Interviewer: The target is an SCP2 sterol-binding domain-containing protein from a Bacteroidota bacterium.

Its sequence is: MSYLWHMTLEEIQQAISERVARASDLRASVKFVLDGDKIIHVDTHQIPPKLSNEDKPADCTVRLSSDVFSDIISGRTSAATAFMFGKIKIEGNMSVALAISRLL

The starting binder is: DEEEDEEYRVAFNRLKFLAKYFIELLEEEEEEGEDEEEELIIIDLFFFLIEGANDLIAIIREEEDDDEEDKEIIKEIKELIKELIKEYLN

The predicted pose of the binder on its target:
């Protein structure tokens, strides 16, 4: 995995899809807002989970850059570290945010 | 350097803020009895806090070993870890 490379929106969606598919117990909706304007809405109330680029309401909204998301997925940093350094903004249901942080 | 030390202080302050929320949830659970959803939040939050605290120590040690400010921040983080564990097991 390359340091400083950028993931496309499609690659990020695929990574999220793979992670949430493994968490069969999660029943929530989360909206990732990447780079201020790219939406990935994840609804796990369905099997399989439904991903969409529509800006729809969610139980939890998570705002971060796509670069930070890539770093978390690659294991280069943790969600806890990104949070501490102000790289992640979380709105809404905290339990959903914490559950999602465990999947990444 | 001075900018990095300030950044570590800000990061630690964010961690402490979340730790305060954790303690408030523990106090609420003790008063209202067991709530399965709240208990899961408490567990997830505890491990998130411990991971963050350990990560911050590692980050500071990797960059500068002998800075007195860095040593003081690490000491404070270790005290927070001890407090979190004590509260969680209580």
């Amino acid at each position: 995995m390359s340091y400083l490379w950028h993931m496309t929106l499609e690659e990020i969606q695929q990574a999220i899809s793979e992670r949430v598919a493994r968490a069969s117990d999660l029943r929530a909706s989360v909206k990732f807002v990447l780079d201020g304007d790219k939406i990935i809405h994840v609804d796990t109330h369905q099997i399989p989970p439904k991903l969409s680029n529509e800006d729809k309401p969610a139980d939890c909204t998570v705002r971060l850059s796509s670069d930070v998301f890539s770093d978390i997925i690659s294991g280069r940093t943790s969600a806890a570290t990104a949070f501490m350094f102000g790289k992640i903004k979380i709105e809404g249901n905290m339990s959903v945010a914490l559950a999602i942080s465990r999947l990444l | 350097d001075e900018e990095e030390d300030e950044e570590y202080r800000v990061a630690f302050n964010r961690l402490k803020f979340l730790a305060k929320y954790f303690i408030e949830l523990l106090e609420e659970e003790e008063e209202e009895g067991e709530d399965e959803e709240e208990e899961l939040i408490i567990i997830d939050l505890f491990f998130f806090l411990i991971e963050g605290a350990n990560d911050l120590i590692a980050i500071i040690r990797e960059e500068e070993d002998d800075d007195e400010e860095d040593k003081e921040i690490i000491k404070e983080i270790k005290e927070l870890i001890k407090e979190l564990i004590k509260e969680y097991l209580n």

All structures here are computed, so every effect on binding is a prediction, not a measurement.

What happens when the binder takes Y8Q and F48Y together?

Designer: Tyr8, on the binder's first helix, rests against target Phe85. Phe48, on its second, sits among target Ala79, Ala80, Phe83, Leu98 and Ser101. Predicted affinity falls sharply, and no reliable bound arrangement emerges. A hydroxyl may be costly to bury in that mostly nonpolar patch, but losing the ring at position 8 could also matter.

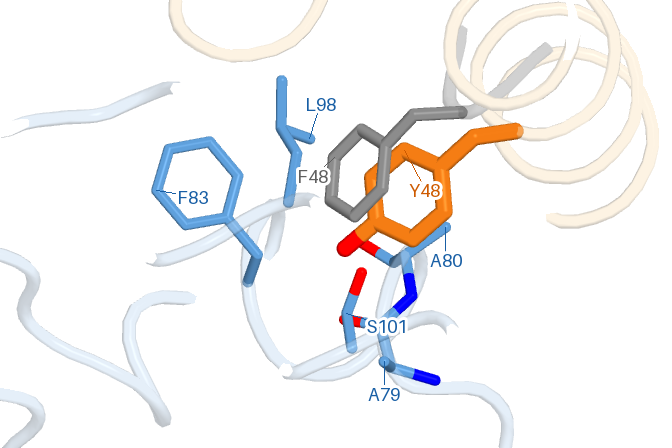
Binder change F48Y, with the old side chain gray, the new one orange, and target Ala79, Ala80, Phe83, Leu98 and Ser101 blue. Each close-up shows one of several predicted models, with close polar atoms joined by dashes; the text goes by what most predictions agree on, which may be fewer bonds.

Interviewer: What about Y21H, in the first helix?

Designer: Tyr21 only grazes target Met94. The change is predicted to be tolerated, with no gain. Histidine grazes the same residue, which suggests that neither ring contributes much here.

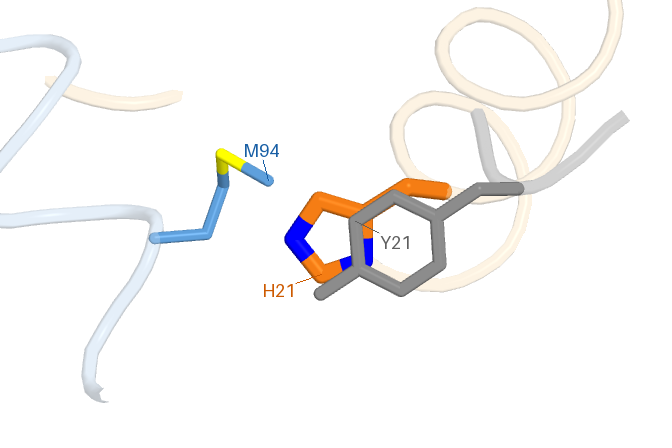
Y21H beside target Met94.

Interviewer: How do I41F and D55Q fare together?

Designer: Both are in the second helix, where Ile41 touches target Ser95 and Asp55 hydrogen-bonds to target Ser78 and Thr81. The variant ranks about level with the baseline, still the starting design. Phe41 reaches target Met94 and Leu98 as well as Ser95, while Gln55 loses the hydrogen bonds. A gain may offset a loss, or both effects may be small.

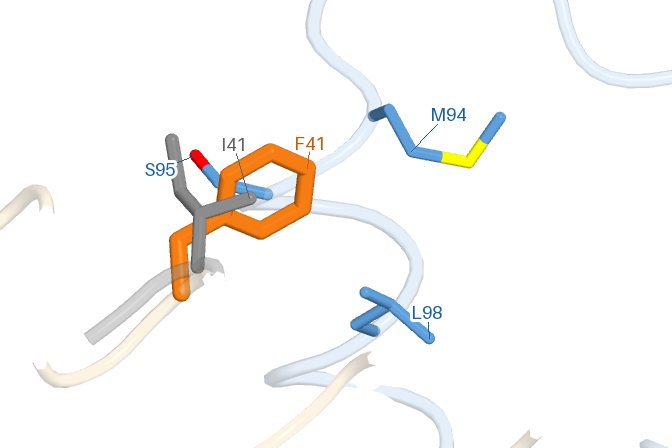
I41F with target Met94, Ser95 and Leu98.

Interviewer: And L15G?

Designer: Leu15 lies against target Met84 from the first helix. Predicted affinity decreases greatly, and the binder can no longer be placed with confidence. Glycine removes the nonpolar side chain that met the methionine and also tends to loosen helices, so both packing and folding may suffer.

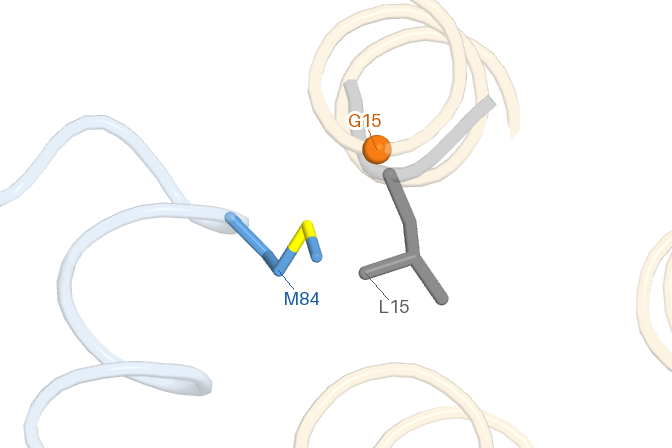
L15G next to target Met84.

Interviewer: What does E7A do?

Designer: Glu7, early in the first helix, leans on target Phe85. Predicted affinity is essentially unchanged. Alanine hardly reaches the ring, and binder Arg14 gains a hydrogen bond to the backbone of target Phe83. The glutamate's contact appears dispensable.

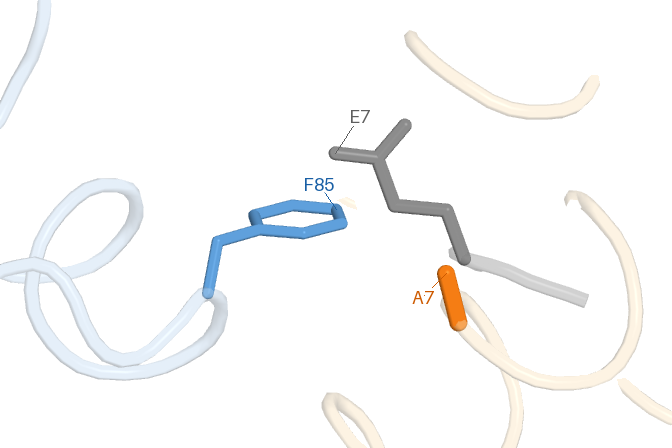
E7A beside target Phe85.

Interviewer: Binder Leu18 contacts target Phe83. What comes of L18F?

Designer: It ranks lower than the baseline. Phe18 keeps that contact and adds target Met94, while binder Phe48 loses target Ser101. That loss also occurs in neutral variants, so the contacts don't explain the result. Possibly the rigid ring is too bulky for the helix to settle well.

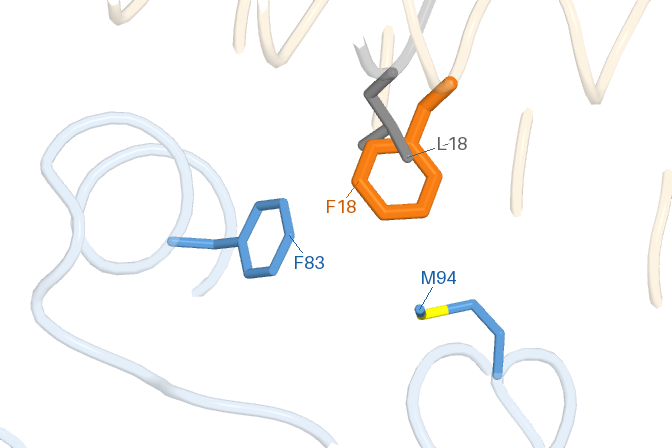
L18F with target Phe83 and Met94.

Interviewer: How about E51D with L56P, in the second helix?

Designer: Glu51 brushes target Ser78 and Ala80, and Leu56 sits against target Met84 and Phe85. The pair is predicted to be very damaging, leaving no dependable model of the complex. Proline is the likelier cause, since it lacks the backbone hydrogen a helix needs and replaces a nonpolar contact, but its effect isn't separated from that of E51D.

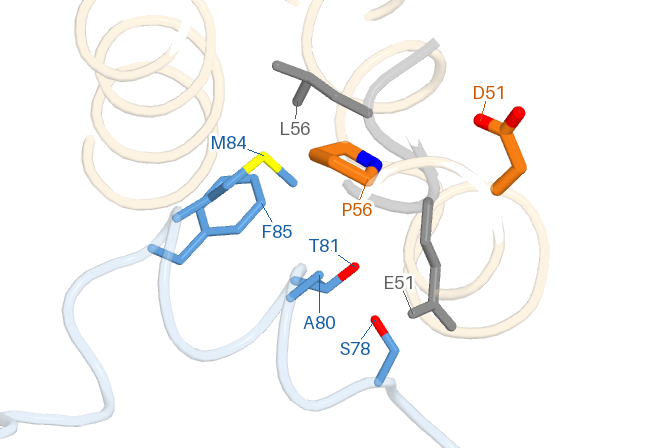
L56P and E51D laid onto the baseline's pose, with target Ser78, Ala80, Thr81, Met84 and Phe85.

Interviewer: What happens with I59V, further along that helix?

Designer: Ile59 makes glancing contact with target Thr81 and Phe85. Predicted affinity falls. Valine, one carbon smaller, still skims Phe85 but no longer reaches Thr81. Even light coverage at this edge may help, though that is a small difference to build an explanation on.

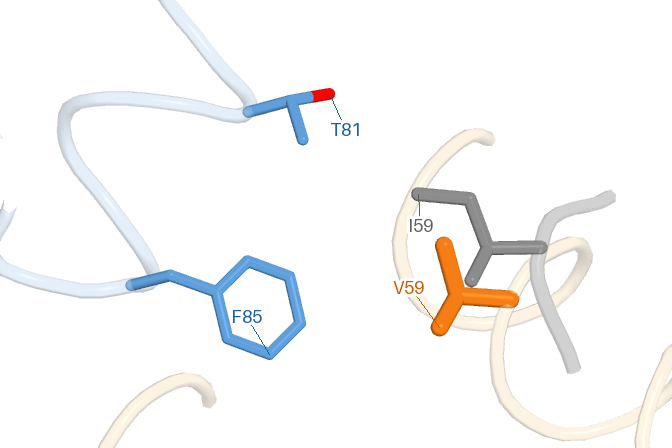
I59V near target Thr81 and Phe85.

Interviewer: And A11G, back in the first helix?

Designer: Ala11 nestles against target Met84 and Phe85. The change is predicted to impair binding severely. Glycine retains only a faint contact with Met84, although binder Arg14 gains contact with target Phe83. The alanine's methyl group probably fills a small nonpolar space while also favoring the helix.

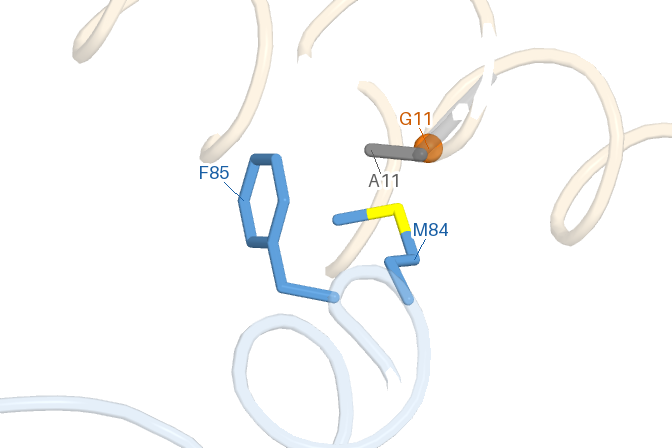
A11G with target Met84 and Phe85.

Interviewer: What if the same position takes A11M, along with I41T?

Designer: Ala11 again starts against target Met84 and Phe85, and Ile41 against target Ser95. This variant ranks far lower. Both new residues keep those partners, but binder Tyr8 and Leu56 lose target Phe85. Methionine may push its neighbors away from the ring, though threonine, more polar and less suited to a helix, could share the blame.

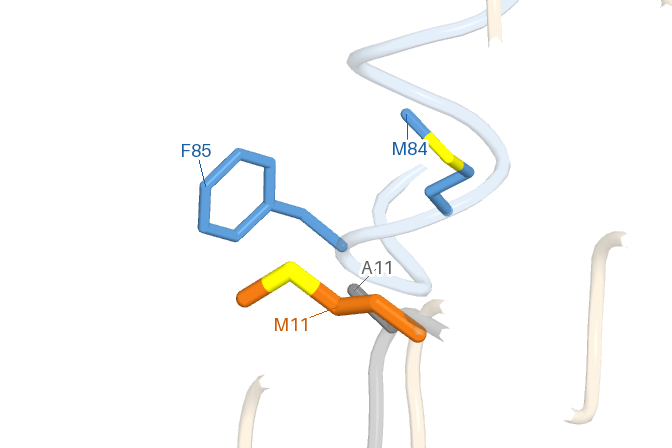
A11M with target Met84 and Phe85.

Interviewer: What do L18A and E37N do together?

Designer: Leu18 touches target Phe83, while Glu37, in the second helix, has no consistent partner on the target. Predicted affinity rises, and this variant becomes the baseline. Ala18 still meets Phe83, and Asn37 lies against target Arg27 and hydrogen-bonds to its backbone. Binder Leu40 picks up target Asp25, and binder Arg14 trades its hydrogen bond to the backbone of target Met84 for one to Phe83.

The asparagine's amide may anchor the binder to the target loop around Arg27, and the smaller alanine may let the first helix settle. Neither change can be credited alone.

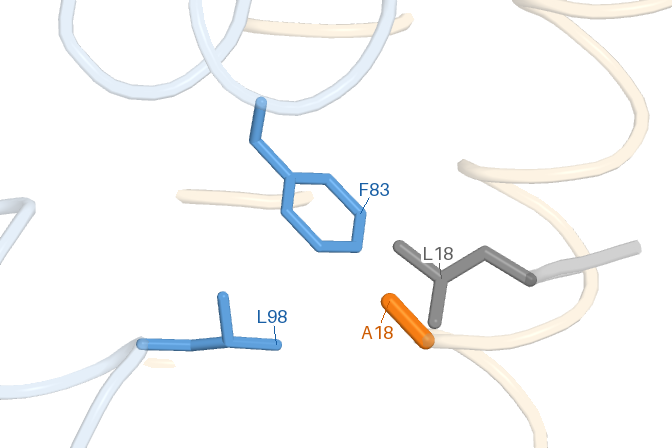
L18A with target Phe83 and Leu98.

Interviewer: On that baseline, what is the effect of D44Y?

Designer: Asp44, in the second helix, touches target Ala99 and forms a salt bridge with target Arg102. Predicted affinity increases, so the change is carried forward. Tyr44 keeps Ala99 and reaches target Ala23, Leu26 and Leu103. Binder Glu51 now makes the salt bridge to Arg102, while binder Leu25 gains target Ser95 and binder Ile41 gains Ala99.

The likely benefit is that the ring covers a nonpolar patch between a target loop and helix, which a short, charged aspartate suits poorly, while the arginine still has an acidic partner.

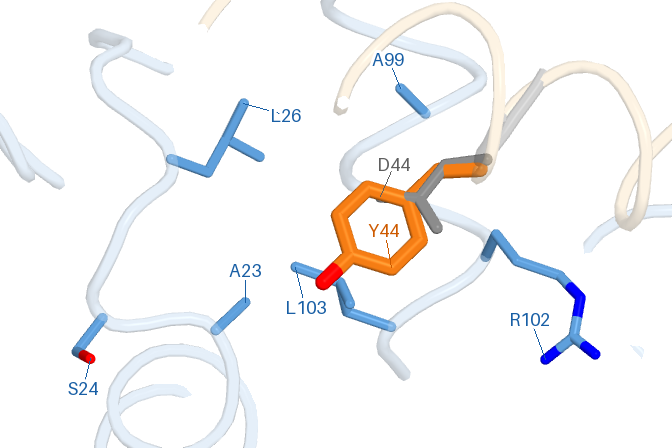
D44Y among target Ala23, Ser24, Leu26, Ala99, Arg102 and Leu103.

Interviewer: How does I41R with F47L compare?

Designer: Ile41 now sits against target Leu26, Ser95 and Ala99, and Phe47 against target Arg102. Predicted affinity falls steeply. Arg41 contacts target Leu26, Val96 and Ala99, and Leu47 stays on Arg102. The first helix gains contacts, including a hydrogen bond from Tyr21 to target Asn93, but binder Leu25 and Glu51 lose target Ser95 and Ser78, respectively. Placing a charge among nonpolar side chains is a plausible cause, although this pair doesn't isolate it.

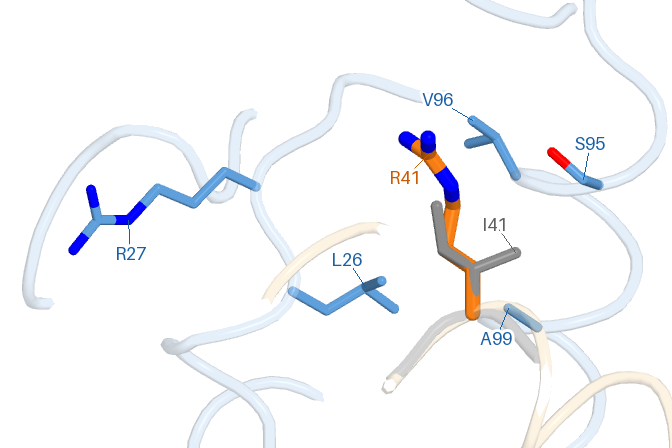
I41R with target Leu26, Arg27, Ser95, Val96 and Ala99.

Interviewer: And F47D by itself?

Designer: Phe47 lies along target Arg102. The variant ranks about the same as the baseline. Aspartate keeps the contact, but no salt bridge appears despite the opposite charges. An aromatic ring seems unnecessary here, which points further toward I41R as the problem in the previous pair.

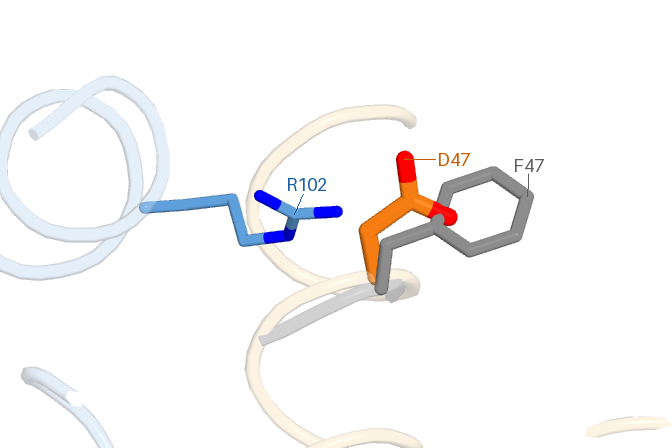
F47D beside target Arg102.

Interviewer: What about D55G with L56R?

Designer: Asp55 hydrogen-bonds to target Ser78 and Thr81, and Leu56 covers target Met84 and Phe85. Together the changes are predicted to be highly damaging, and the binder's placement becomes uncertain. Glycine removes the hydrogen-bonding side chain and may weaken the helix, while arginine brings charge to a greasy surface. Either could be responsible.

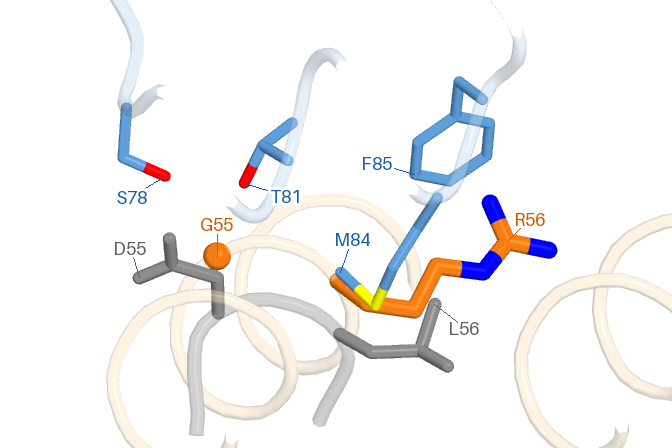
L56R and D55G laid onto the baseline's pose, with target Ser78, Thr81, Met84 and Phe85.

Interviewer: How does E7A behave on the current baseline?

Designer: Glu7 still rests on target Phe85. Once more, the change is predicted to be tolerated without benefit. Alanine largely gives up that contact, and binder Ile41 and Glu51 lose target Ala99 and Ser78, respectively. These contacts seem to count for little.

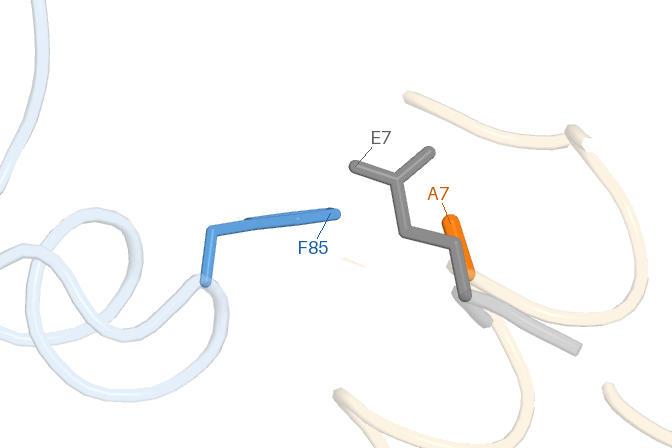
E7A next to target Phe85.

Interviewer: And Y8F, at the neighboring position?

Designer: Tyr8 also meets target Phe85. Predicted affinity holds steady. Phenylalanine preserves the contact between the rings, suggesting that the tyrosine's hydroxyl adds little.

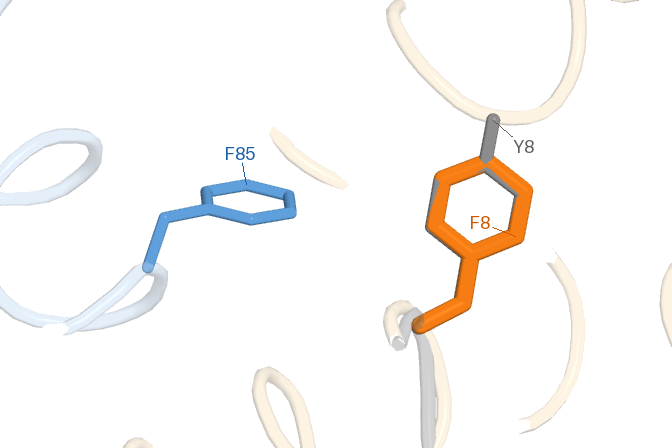
Y8F beside target Phe85.

Interviewer: What follows from L40V with Y44I?

Designer: Leu40 touches target Asp25 and Leu26, and Tyr44 spans target Ala23, Leu26, Ala99 and Leu103. The ranking hardly moves. Val40 keeps the same partners, while Ile44 leaves the loop and contacts target Ala99, Arg102 and Leu103. Binder Ile41 loses Ala99, and binder Phe47 loses Arg102. Position 44 may need nonpolar bulk more than tyrosine specifically.

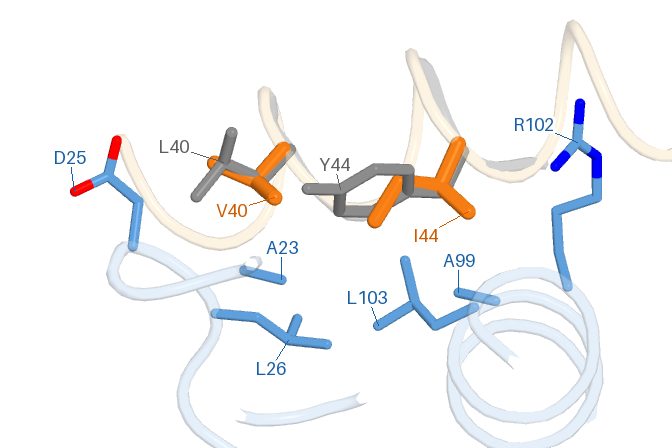
Y44I and L40V with target Ala23, Asp25, Leu26, Ala99, Arg102 and Leu103.

Interviewer: How do L25E and L45V fare?

Designer: Leu25, in the first helix, touches target Ser95, and Leu45, in the second, touches target Ser95 and Leu98. Predicted affinity stays about where it is. Glu25 hydrogen-bonds to Ser95, and Val45 keeps its partners and adds target Ala99. The serine seems to accept a polar neighbor, while valine preserves the nonpolar contact with Leu98.

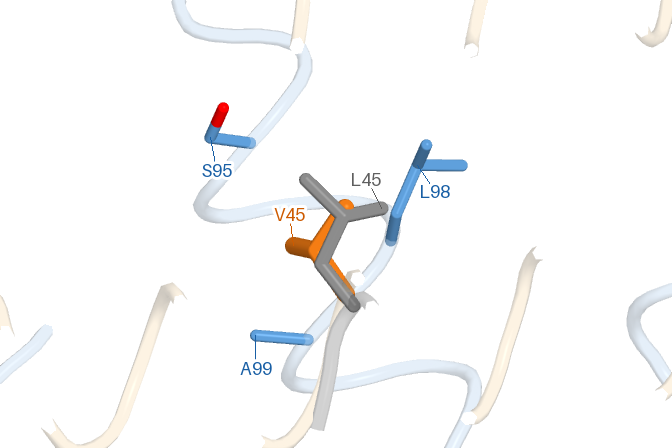
L45V with target Ser95, Leu98 and Ala99.

Interviewer: Which design is best overall?

Designer: The one carrying L18A, E37N and D44Y. It ranks far higher than the start, and its interface is predicted with confidence.

Its sequence is: DEEEDEEYRVAFNRLKFAAKYFIELLEEEEEEGEDENEELIIIYLFFFLIEGANDLIAIIREEEDDDEEDKEIIKEIKELIKELIKEYLN

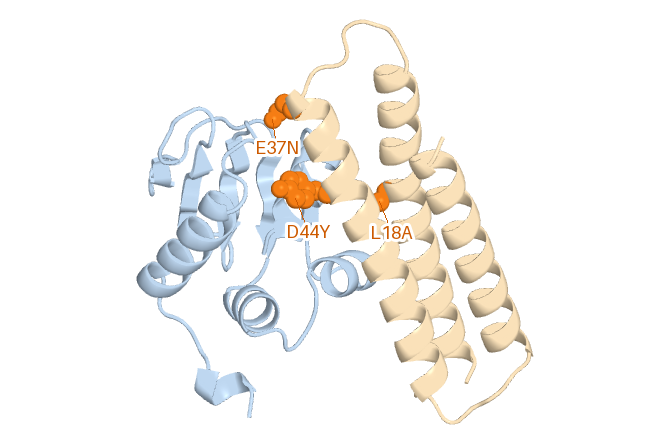
The whole final complex, with the target pale blue, the binder pale orange and the side chains that differ from the start as orange spheres.

Interviewer: What does this target want from a binder?

Designer: The predictions favor two helices that cover its nonpolar surface with closely fitted side chains. Around target Met84 and Phe85, that means a small alanine at binder position 11, leucines at 15 and 56, and isoleucine over valine at 59, with either tyrosine or phenylalanine at 8. Near target Phe83, the best design has Phe48 and a small Ala18, whereas phenylalanine at 18 ranks below leucine.

They also favor extending toward the target loop from Ala23 to Arg27, with nonpolar bulk at binder position 44, a nonpolar residue at 41, and Asn37 bonding to the backbone, though that asparagine's benefit is seen only together with Ala18. Polar contacts border this core, with binder Glu51 meeting target Arg102 and binder Asp55 meeting target Ser78 and Thr81. Binder positions 7, 21 and 47 appear more forgiving.

The predictions argue against glycine at 11 or 15 and, on the less certain evidence of paired changes, against proline at 56, arginine at 41 or 56, methionine at 11 and tyrosine at 48. Extra contacts alone don't ensure higher predicted affinity, and each side chain's size and polarity apparently need to suit the surface it covers.